# Side-chain swaps in a minibinder against a Bacillota acetyltransferase

The target was a putative acetyltransferase from Bacillota: MIRKATIADVGRMAEIIVYNNRKYYYPIFKDIEYSFQEFNVLSVAEQYRMDENFLKNTYLFQDTVVKGFICVIDQEVKKLYVDSFFQNEGIGQQLLLFAINNMKASHLWVLEKNKGAIRFYERYGFHLDGERAFEEGTTEVLLHMVRL

The starting design was a 94-residue minibinder: SSNFTPSEKLKTLANKFLEGHRRLEEAIKEGDEKKKEKAEFLIRRSRFQMKKVAKEMAKSEKLKREYEEIVEEYEGIGRKVLKEVWKEMEKELQ

The predicted pose of the binder on its target:
Amino acid sequence: MIRKATIADVGRMAEIIVYNNRKYYYPIFKDIEYSFQEFNVLSVAEQYRMDENFLKNTYLFQDTVVKGFICVIDQEVKKLYVDSFFQNEGIGQQLLLFAINNMKASHLWVLEKNKGAIRFYERYGFHLDGERAFEEGTTEVLLHMVRL
Amino acid sequence: SSNFTPSEKLKTLANKFLEGHRRLEEAIKEGDEKKKEKAEFLIRRSRFQMKKVAKEMAKSEKLKREYEEIVEEYEGIGRKVLKEVWKEMEKELQ
């Protein structure tokens, strides 16, 4: 079931994103202080608790537990995370399709090195438009993708 | 693919370091703690990444000379951080 995030969900969402960051993004950015100290569950949960714009624009997938969430602001997919334990159960697909159909999600930025994410978004009608940027404070390349 | 040279990466990062300091100064004047924390993160992150690029540039004499040339293109805290990053990188390679 997909439902709107509430303030009661910030701890669980923080668990999902922090684990995903350590597993998938630390190998790219290699910043141990950020990934394993500064970016921690307590600090992220506090950030989310204080961020009304994030909360009002975030939906999560829950059945027995919360397993993933998506945040869409100004038709941009800002965040899409699925608990790695529940990968390959179609949760990412369901969240993305919900955002497309209910939040008019139409564009996003994705790390060039995250080929799996690029292929995933391509399956759902997104394509590279040629726009590029650096992830702020790094030289890792973000690619812009759009859906018509 | 990424087609940015090590020198282009270094300049991009040095400019982000300087931008971080400008944002930090603004946040302090505004008394905005959240903006301050974001600026401090940008400063630290760009500096960390500069050291990663410096290690790459240390692999050849050509790139070492390019690093030295870039140091001379900057003034103030930008020049200082580039010199400090190089020193730290050298210590870590020992």

The site had two parts. One target stretch, from Arg132 to Val141, offered the ring of Phe134 and a loop of glutamates, glycine and threonines. The other, from Phe29 to Glu38, carried the acidic residues Asp31, Glu33 and Glu38. The binder's N-terminal loop and first helix faced the former, while its second helix spanned both.

All structures and outcomes described here were computed, and none was measured in an experiment.

## 1. Arginine 45 to leucine

Arg45, in the binder's second helix, formed a salt bridge with target Glu135, hydrogen-bonded to the Glu136 backbone and lay against Gly137 and Thr138. Swapping it for leucine was predicted to impair binding, so the starting design remained the current lead.

The variant could not be placed reliably on the target. Leucine's side chain has neither charge nor hydrogen-bond donors, which probably explains the loss.

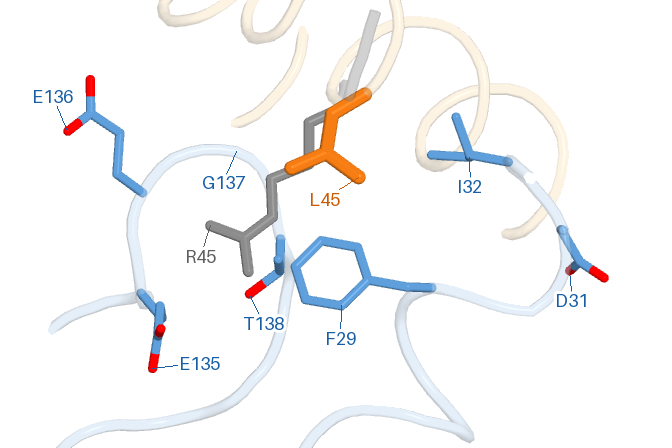
Arginine 45 to leucine near target Glu135 and Glu136, with the old side chain gray, the new one orange and target residues blue. Dashes in these pictures mark polar contacts in a single prediction; only those that persist from model to model count as bonds in the text.

## 2. Phenylalanine 48 to arginine

One helical turn along, binder Phe48 rested against target Lys30 and Asp31. With arginine there, the modelled interaction got stronger, and this variant became the current lead.

Arg48 lay along target Asp31 and Glu33 and formed salt bridges with Asp31 and Glu38. Binder Arg45 also paired with Asp31, while binder Arg44 lost its packing against Glu38. A positive side chain seemed to suit this acidic patch better than an aromatic ring.

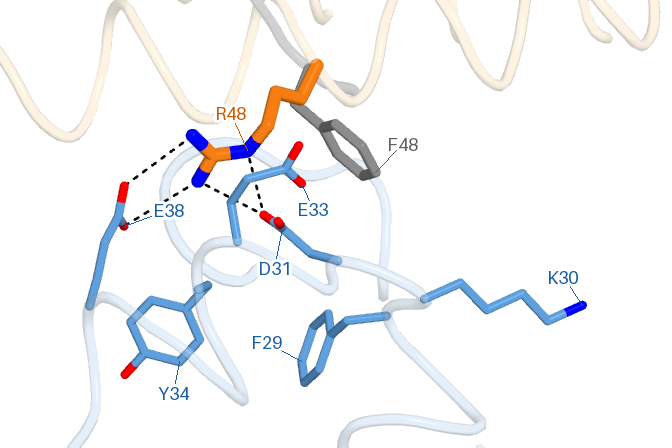
Phenylalanine 48 to arginine, with target Lys30, Asp31, Glu33 and Glu38.

## 3. Arginine 48 to serine

Serine next replaced the binder's Arg48, which bridged target Asp31 and Glu38. The swap was predicted to be very harmful, and arginine stayed.

No dependable bound arrangement emerged. Serine is short and neutral, so it presumably supplied neither arginine's charge pairing nor the contact surface that phenylalanine had offered.

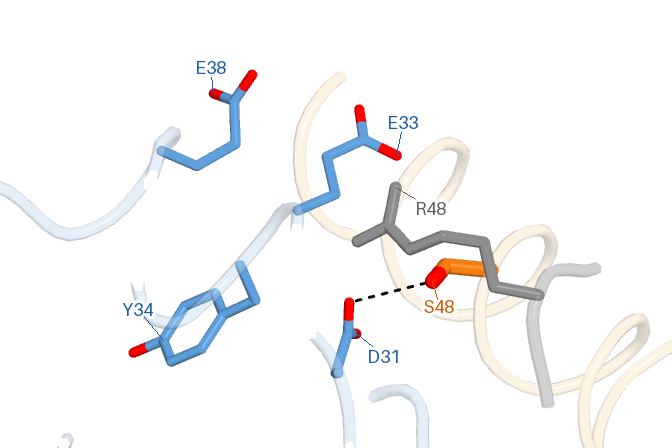
Arginine 48 to serine beside target Asp31, Glu33 and Glu38.

## 4. Phenylalanine 4 to leucine

In the binder's N-terminal loop, Phe4 touched target Phe134. Leucine was predicted to improve binding and was carried forward with Arg48.

Leu4 reached both Phe134 and Thr139 on the target. Elsewhere, binder Phe41 met target Glu136, and binder Ser46 gained a backbone-to-backbone hydrogen bond with target Gly137. The smaller hydrophobic residue may have let the binder settle more closely against the loop.

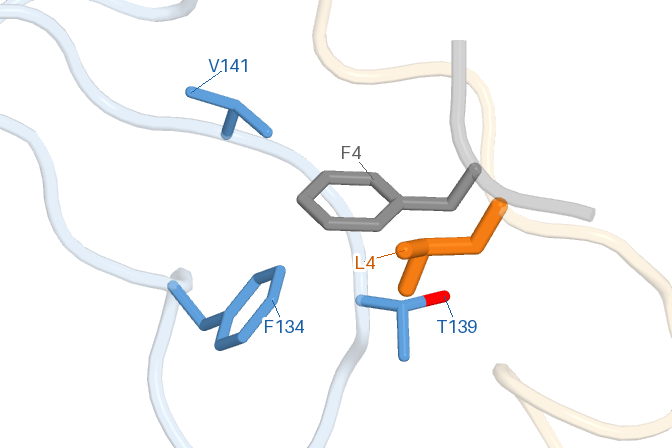
Phenylalanine 4 to leucine among target Phe134, Thr139 and Val141.

## 5. Glutamine 49 to lysine

Gln49, on the binder's second helix, sat against target Thr138. Lysine made the modelled interaction much weaker and was not kept.

The variant's position on the target was uncertain, leaving no contacts to interpret. Despite the site's acidity, this spot may favor a neutral amide over a longer, charged chain.

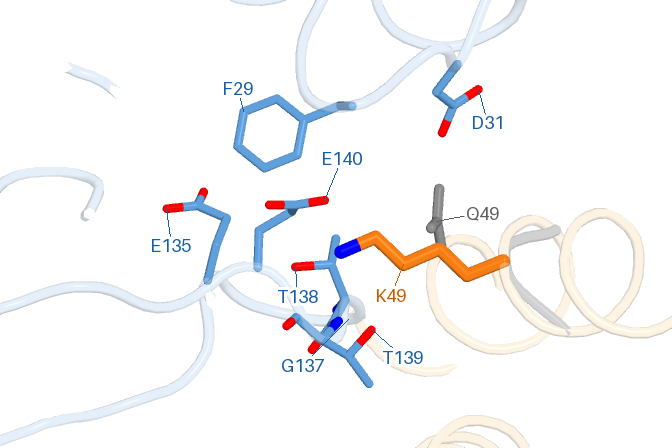
Glutamine 49 to lysine, overlaid on the earlier design's pose, near target Phe29 and Thr138.

## 6. Lysine 16 to leucine

From the binder's first helix, Lys16 contacted target Phe134 and Gly137. Leucine was predicted to be harmless but no help, and the current lead stood.

Leu16 touched only Gly137, and binder Arg23 and Leu42 both lost contact with target Glu136. Any benefit from a more hydrophobic side chain may have been offset by these losses.

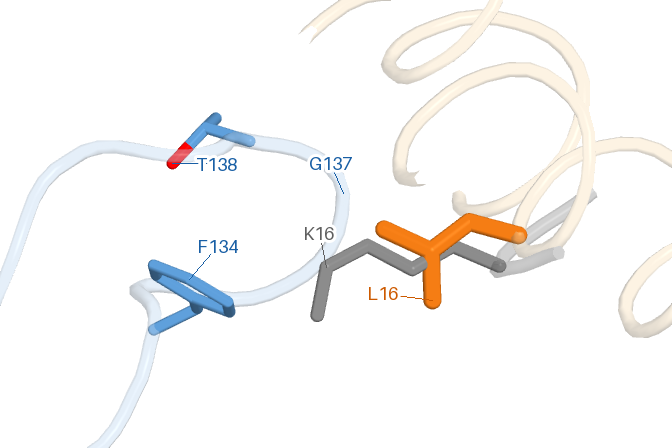
Lysine 16 to leucine, with target Phe134, Gly137 and Thr138.

## 7. Lysine 16 to valine and arginine 45 to leucine

This variant altered both binder helices: Lys16 had touched target Phe134 and Gly137, and Arg45 had engaged target Asp31 and the loop from Glu135 to Thr138. Together the swaps were predicted to impair binding severely, and neither was retained.

No trustworthy complex was obtained. Leu45 had been unfavorable alone and likely contributed, but valine's share could not be separated.

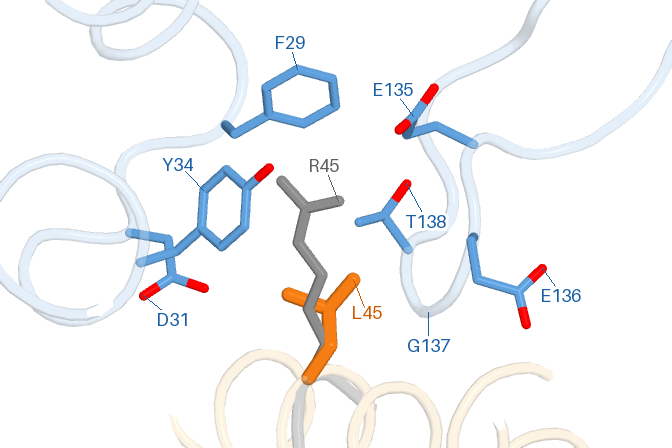
Arginine 45 to leucine, overlaid on the earlier design's pose, near target Asp31, Glu135 and Glu136.

## 8. Leucine 42 to lysine

Leu42, in the binder's second helix, leaned on target Glu136. The modelled interaction got weaker with lysine, so leucine remained.

Lys42 kept that contact and added a salt bridge to Glu136, but binder Arg23 lost its own bridge to the same glutamate. The new charge may simply have displaced an existing partner while costing more to remove from water.

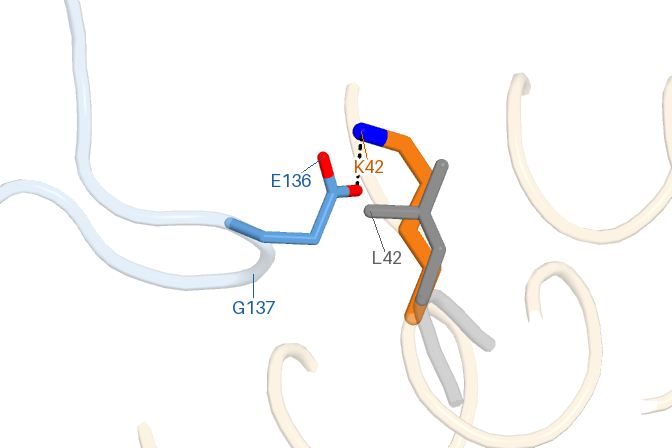
Leucine 42 to lysine beside target Glu136 and Gly137.

## 9. Serine 2 to tryptophan and glutamine 49 to arginine

Ser2, in the binder's opening loop, touched target Val141, while binder Gln49 met target Thr138. The paired swaps were predicted to be strongly harmful and were dropped.

The binding geometry was unresolved. The result echoed lysine at position 49, suggesting that long positive residues fit poorly there, although tryptophan could also have been responsible.

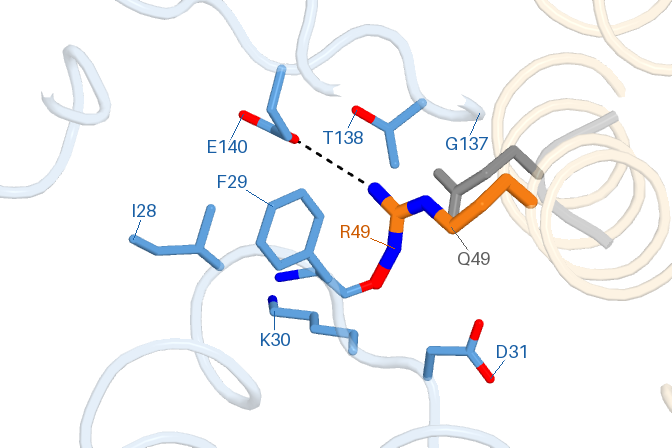
Glutamine 49 to arginine near target Phe29, Thr138 and Glu140.

## 10. Serine 2 to asparagine and arginine 45 to glutamine

Binder Ser2, next to target Val141, was swapped along with binder Arg45, the partner of target Asp31 and Glu135. The modelled interaction became far weaker, leaving the current lead unchanged.

This variant found no convincing placement. Glutamine can donate hydrogen bonds but cannot form salt bridges, so lost charge was a plausible cause, though asparagine's effect was not isolated.

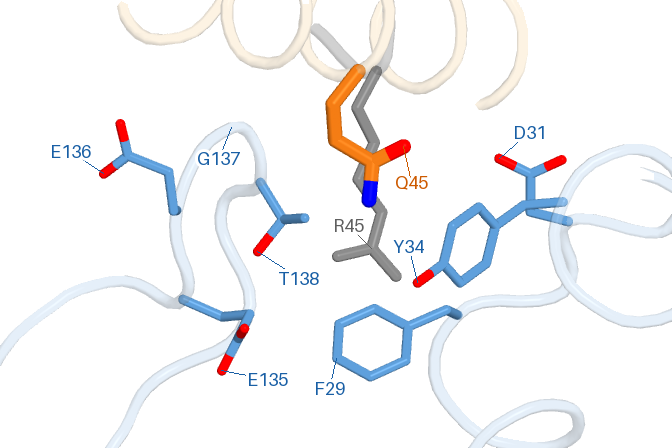
Arginine 45 to glutamine, with target Asp31, Glu135 and Glu136.

## 11. Lysine 16 to methionine

Binder Lys16 still lay against target Phe134 and Gly137. Methionine was predicted to be helpful and joined Leu4 and Arg48 in the current lead.

Met16 kept both contacts and added target Thr138. Unbranched like lysine but uncharged, it probably offered hydrophobic contact with a reach that leucine lacked.

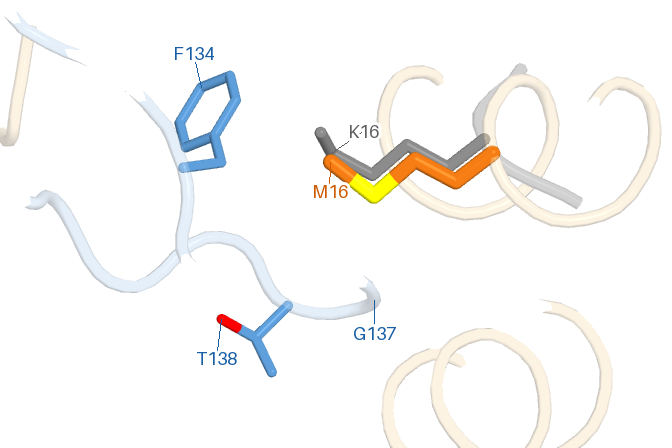
Lysine 16 to methionine against target Phe134, Gly137 and Thr138.

## 12. Leucine 4 to asparagine

Binder Leu4 nestled against target Phe134 and Thr139. Asparagine was predicted to impair binding, and leucine was retained.

Asn4 made no lasting contact with the target. Since the two residues are similar in size, hydrophobic character appeared to matter here, beyond simply being smaller than phenylalanine.

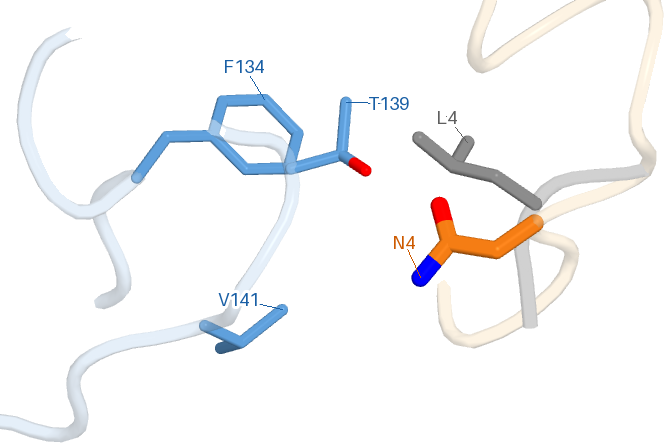
Leucine 4 to asparagine near target Phe134, Thr139 and Val141.

## 13. Arginine 44 to valine

Arg44, on the binder's second helix, formed a salt bridge with target Glu38. Valine weakened the modelled interaction and was set aside.

Val44 had no consistent partner on the target. The missing charge pair was the likely cause, as valine is both short and neutral.

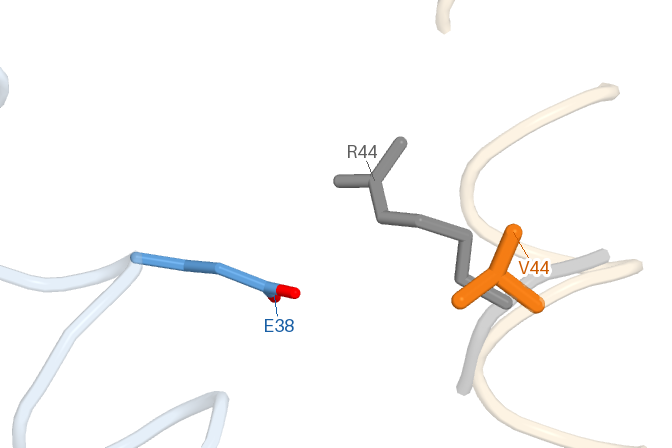
Arginine 44 to valine opposite target Glu38.

## 14. Serine 2 to tyrosine and lysine 52 to isoleucine

In the current lead, Ser2 hydrogen-bonded to target Glu112 and touched Val141, while Lys52 of the binder's second helix lay against target Lys30. The two swaps together were predicted to improve binding, and both were kept.

Tyr2 gave up the hydrogen bond but spread across target Arg132, Phe134 and Val141. Ile52 contacted target Lys30 and Asp31. Broader aromatic contact and relief of repulsion between lysines were both plausible reasons, but neither swap was tested alone.

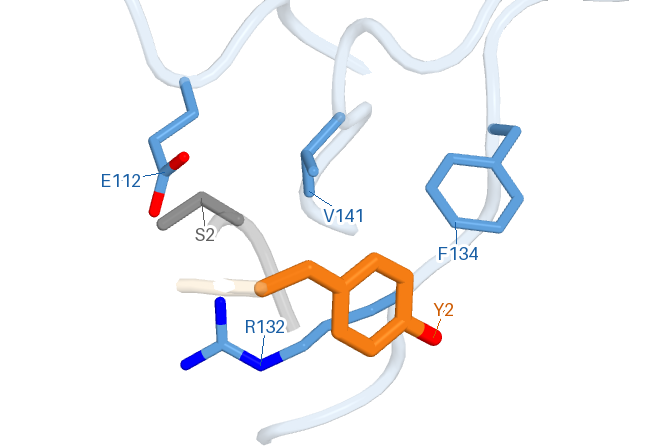
Serine 2 to tyrosine among target Glu112, Arg132, Phe134 and Val141.

## 15. Arginine 48 to lysine

Binder Arg48 rested along target Asp31 and Glu33 and paired with Asp31 and Glu38. The swap to lysine was predicted to be harmful, so the current lead held.

Lys48 formed salt bridges with Asp31, Glu33 and Glu38 but lost the close packing. Binder Arg23 regained its bridge to target Glu136, while binder Ser46 lost its backbone bond to target Gly137. Arginine's flat guanidinium group apparently provided a fit that charge alone did not.

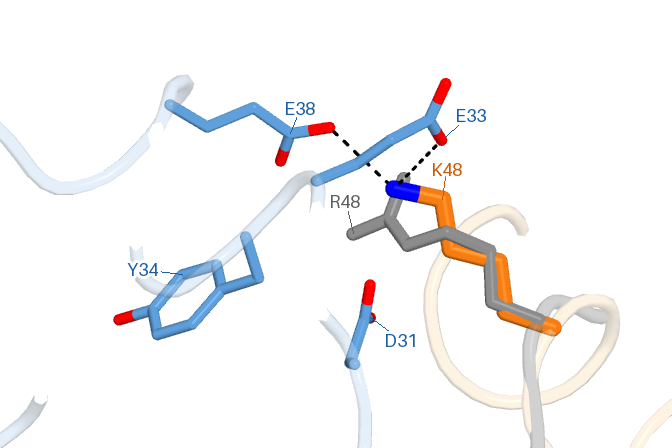
Arginine 48 to lysine beside target Asp31, Glu33 and Glu38.

## What this target wants from a binder

The best design was variant 14, which carried Tyr2, Leu4, Met16, Arg48 and Ile52: SYNLTPSEKLKTLANMFLEGHRRLEEAIKEGDEKKKEKAEFLIRRSRRQMKIVAKEMAKSEKLKREYEEIVEEYEGIGRKVLKEVWKEMEKELQ

Its modelled interaction was far stronger than that of the starting design, and its interface was predicted with confidence.

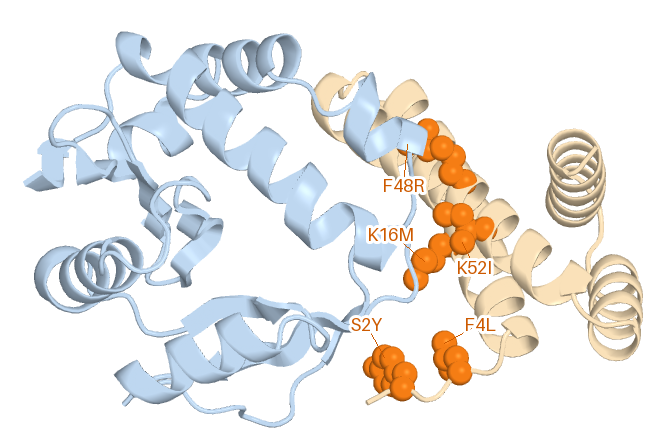
The whole final complex, with the target pale blue, the binder pale orange and side chains that differ from the start as orange spheres.

On the binder's second helix, the predictions favored arginines at positions 44 and 48 for the target's acidic patch, and at 45 for target Glu135 and the adjoining backbone. They also favored neutral glutamine at 49, which in the best design touched target Thr138 and hydrogen-bonded to the Phe29 backbone.

Around target Phe134, they favored hydrophobic side chains of suitable shape: leucine at binder position 4 and methionine at 16. Tyrosine at 2 and isoleucine at 52 were favored as a pair.

The predictions argued against replacing those arginines, even with lysine at 48, and against a small polar residue at 4. They also disfavored added positive charge at 42 or 49, however acidic the nearby target surface looked.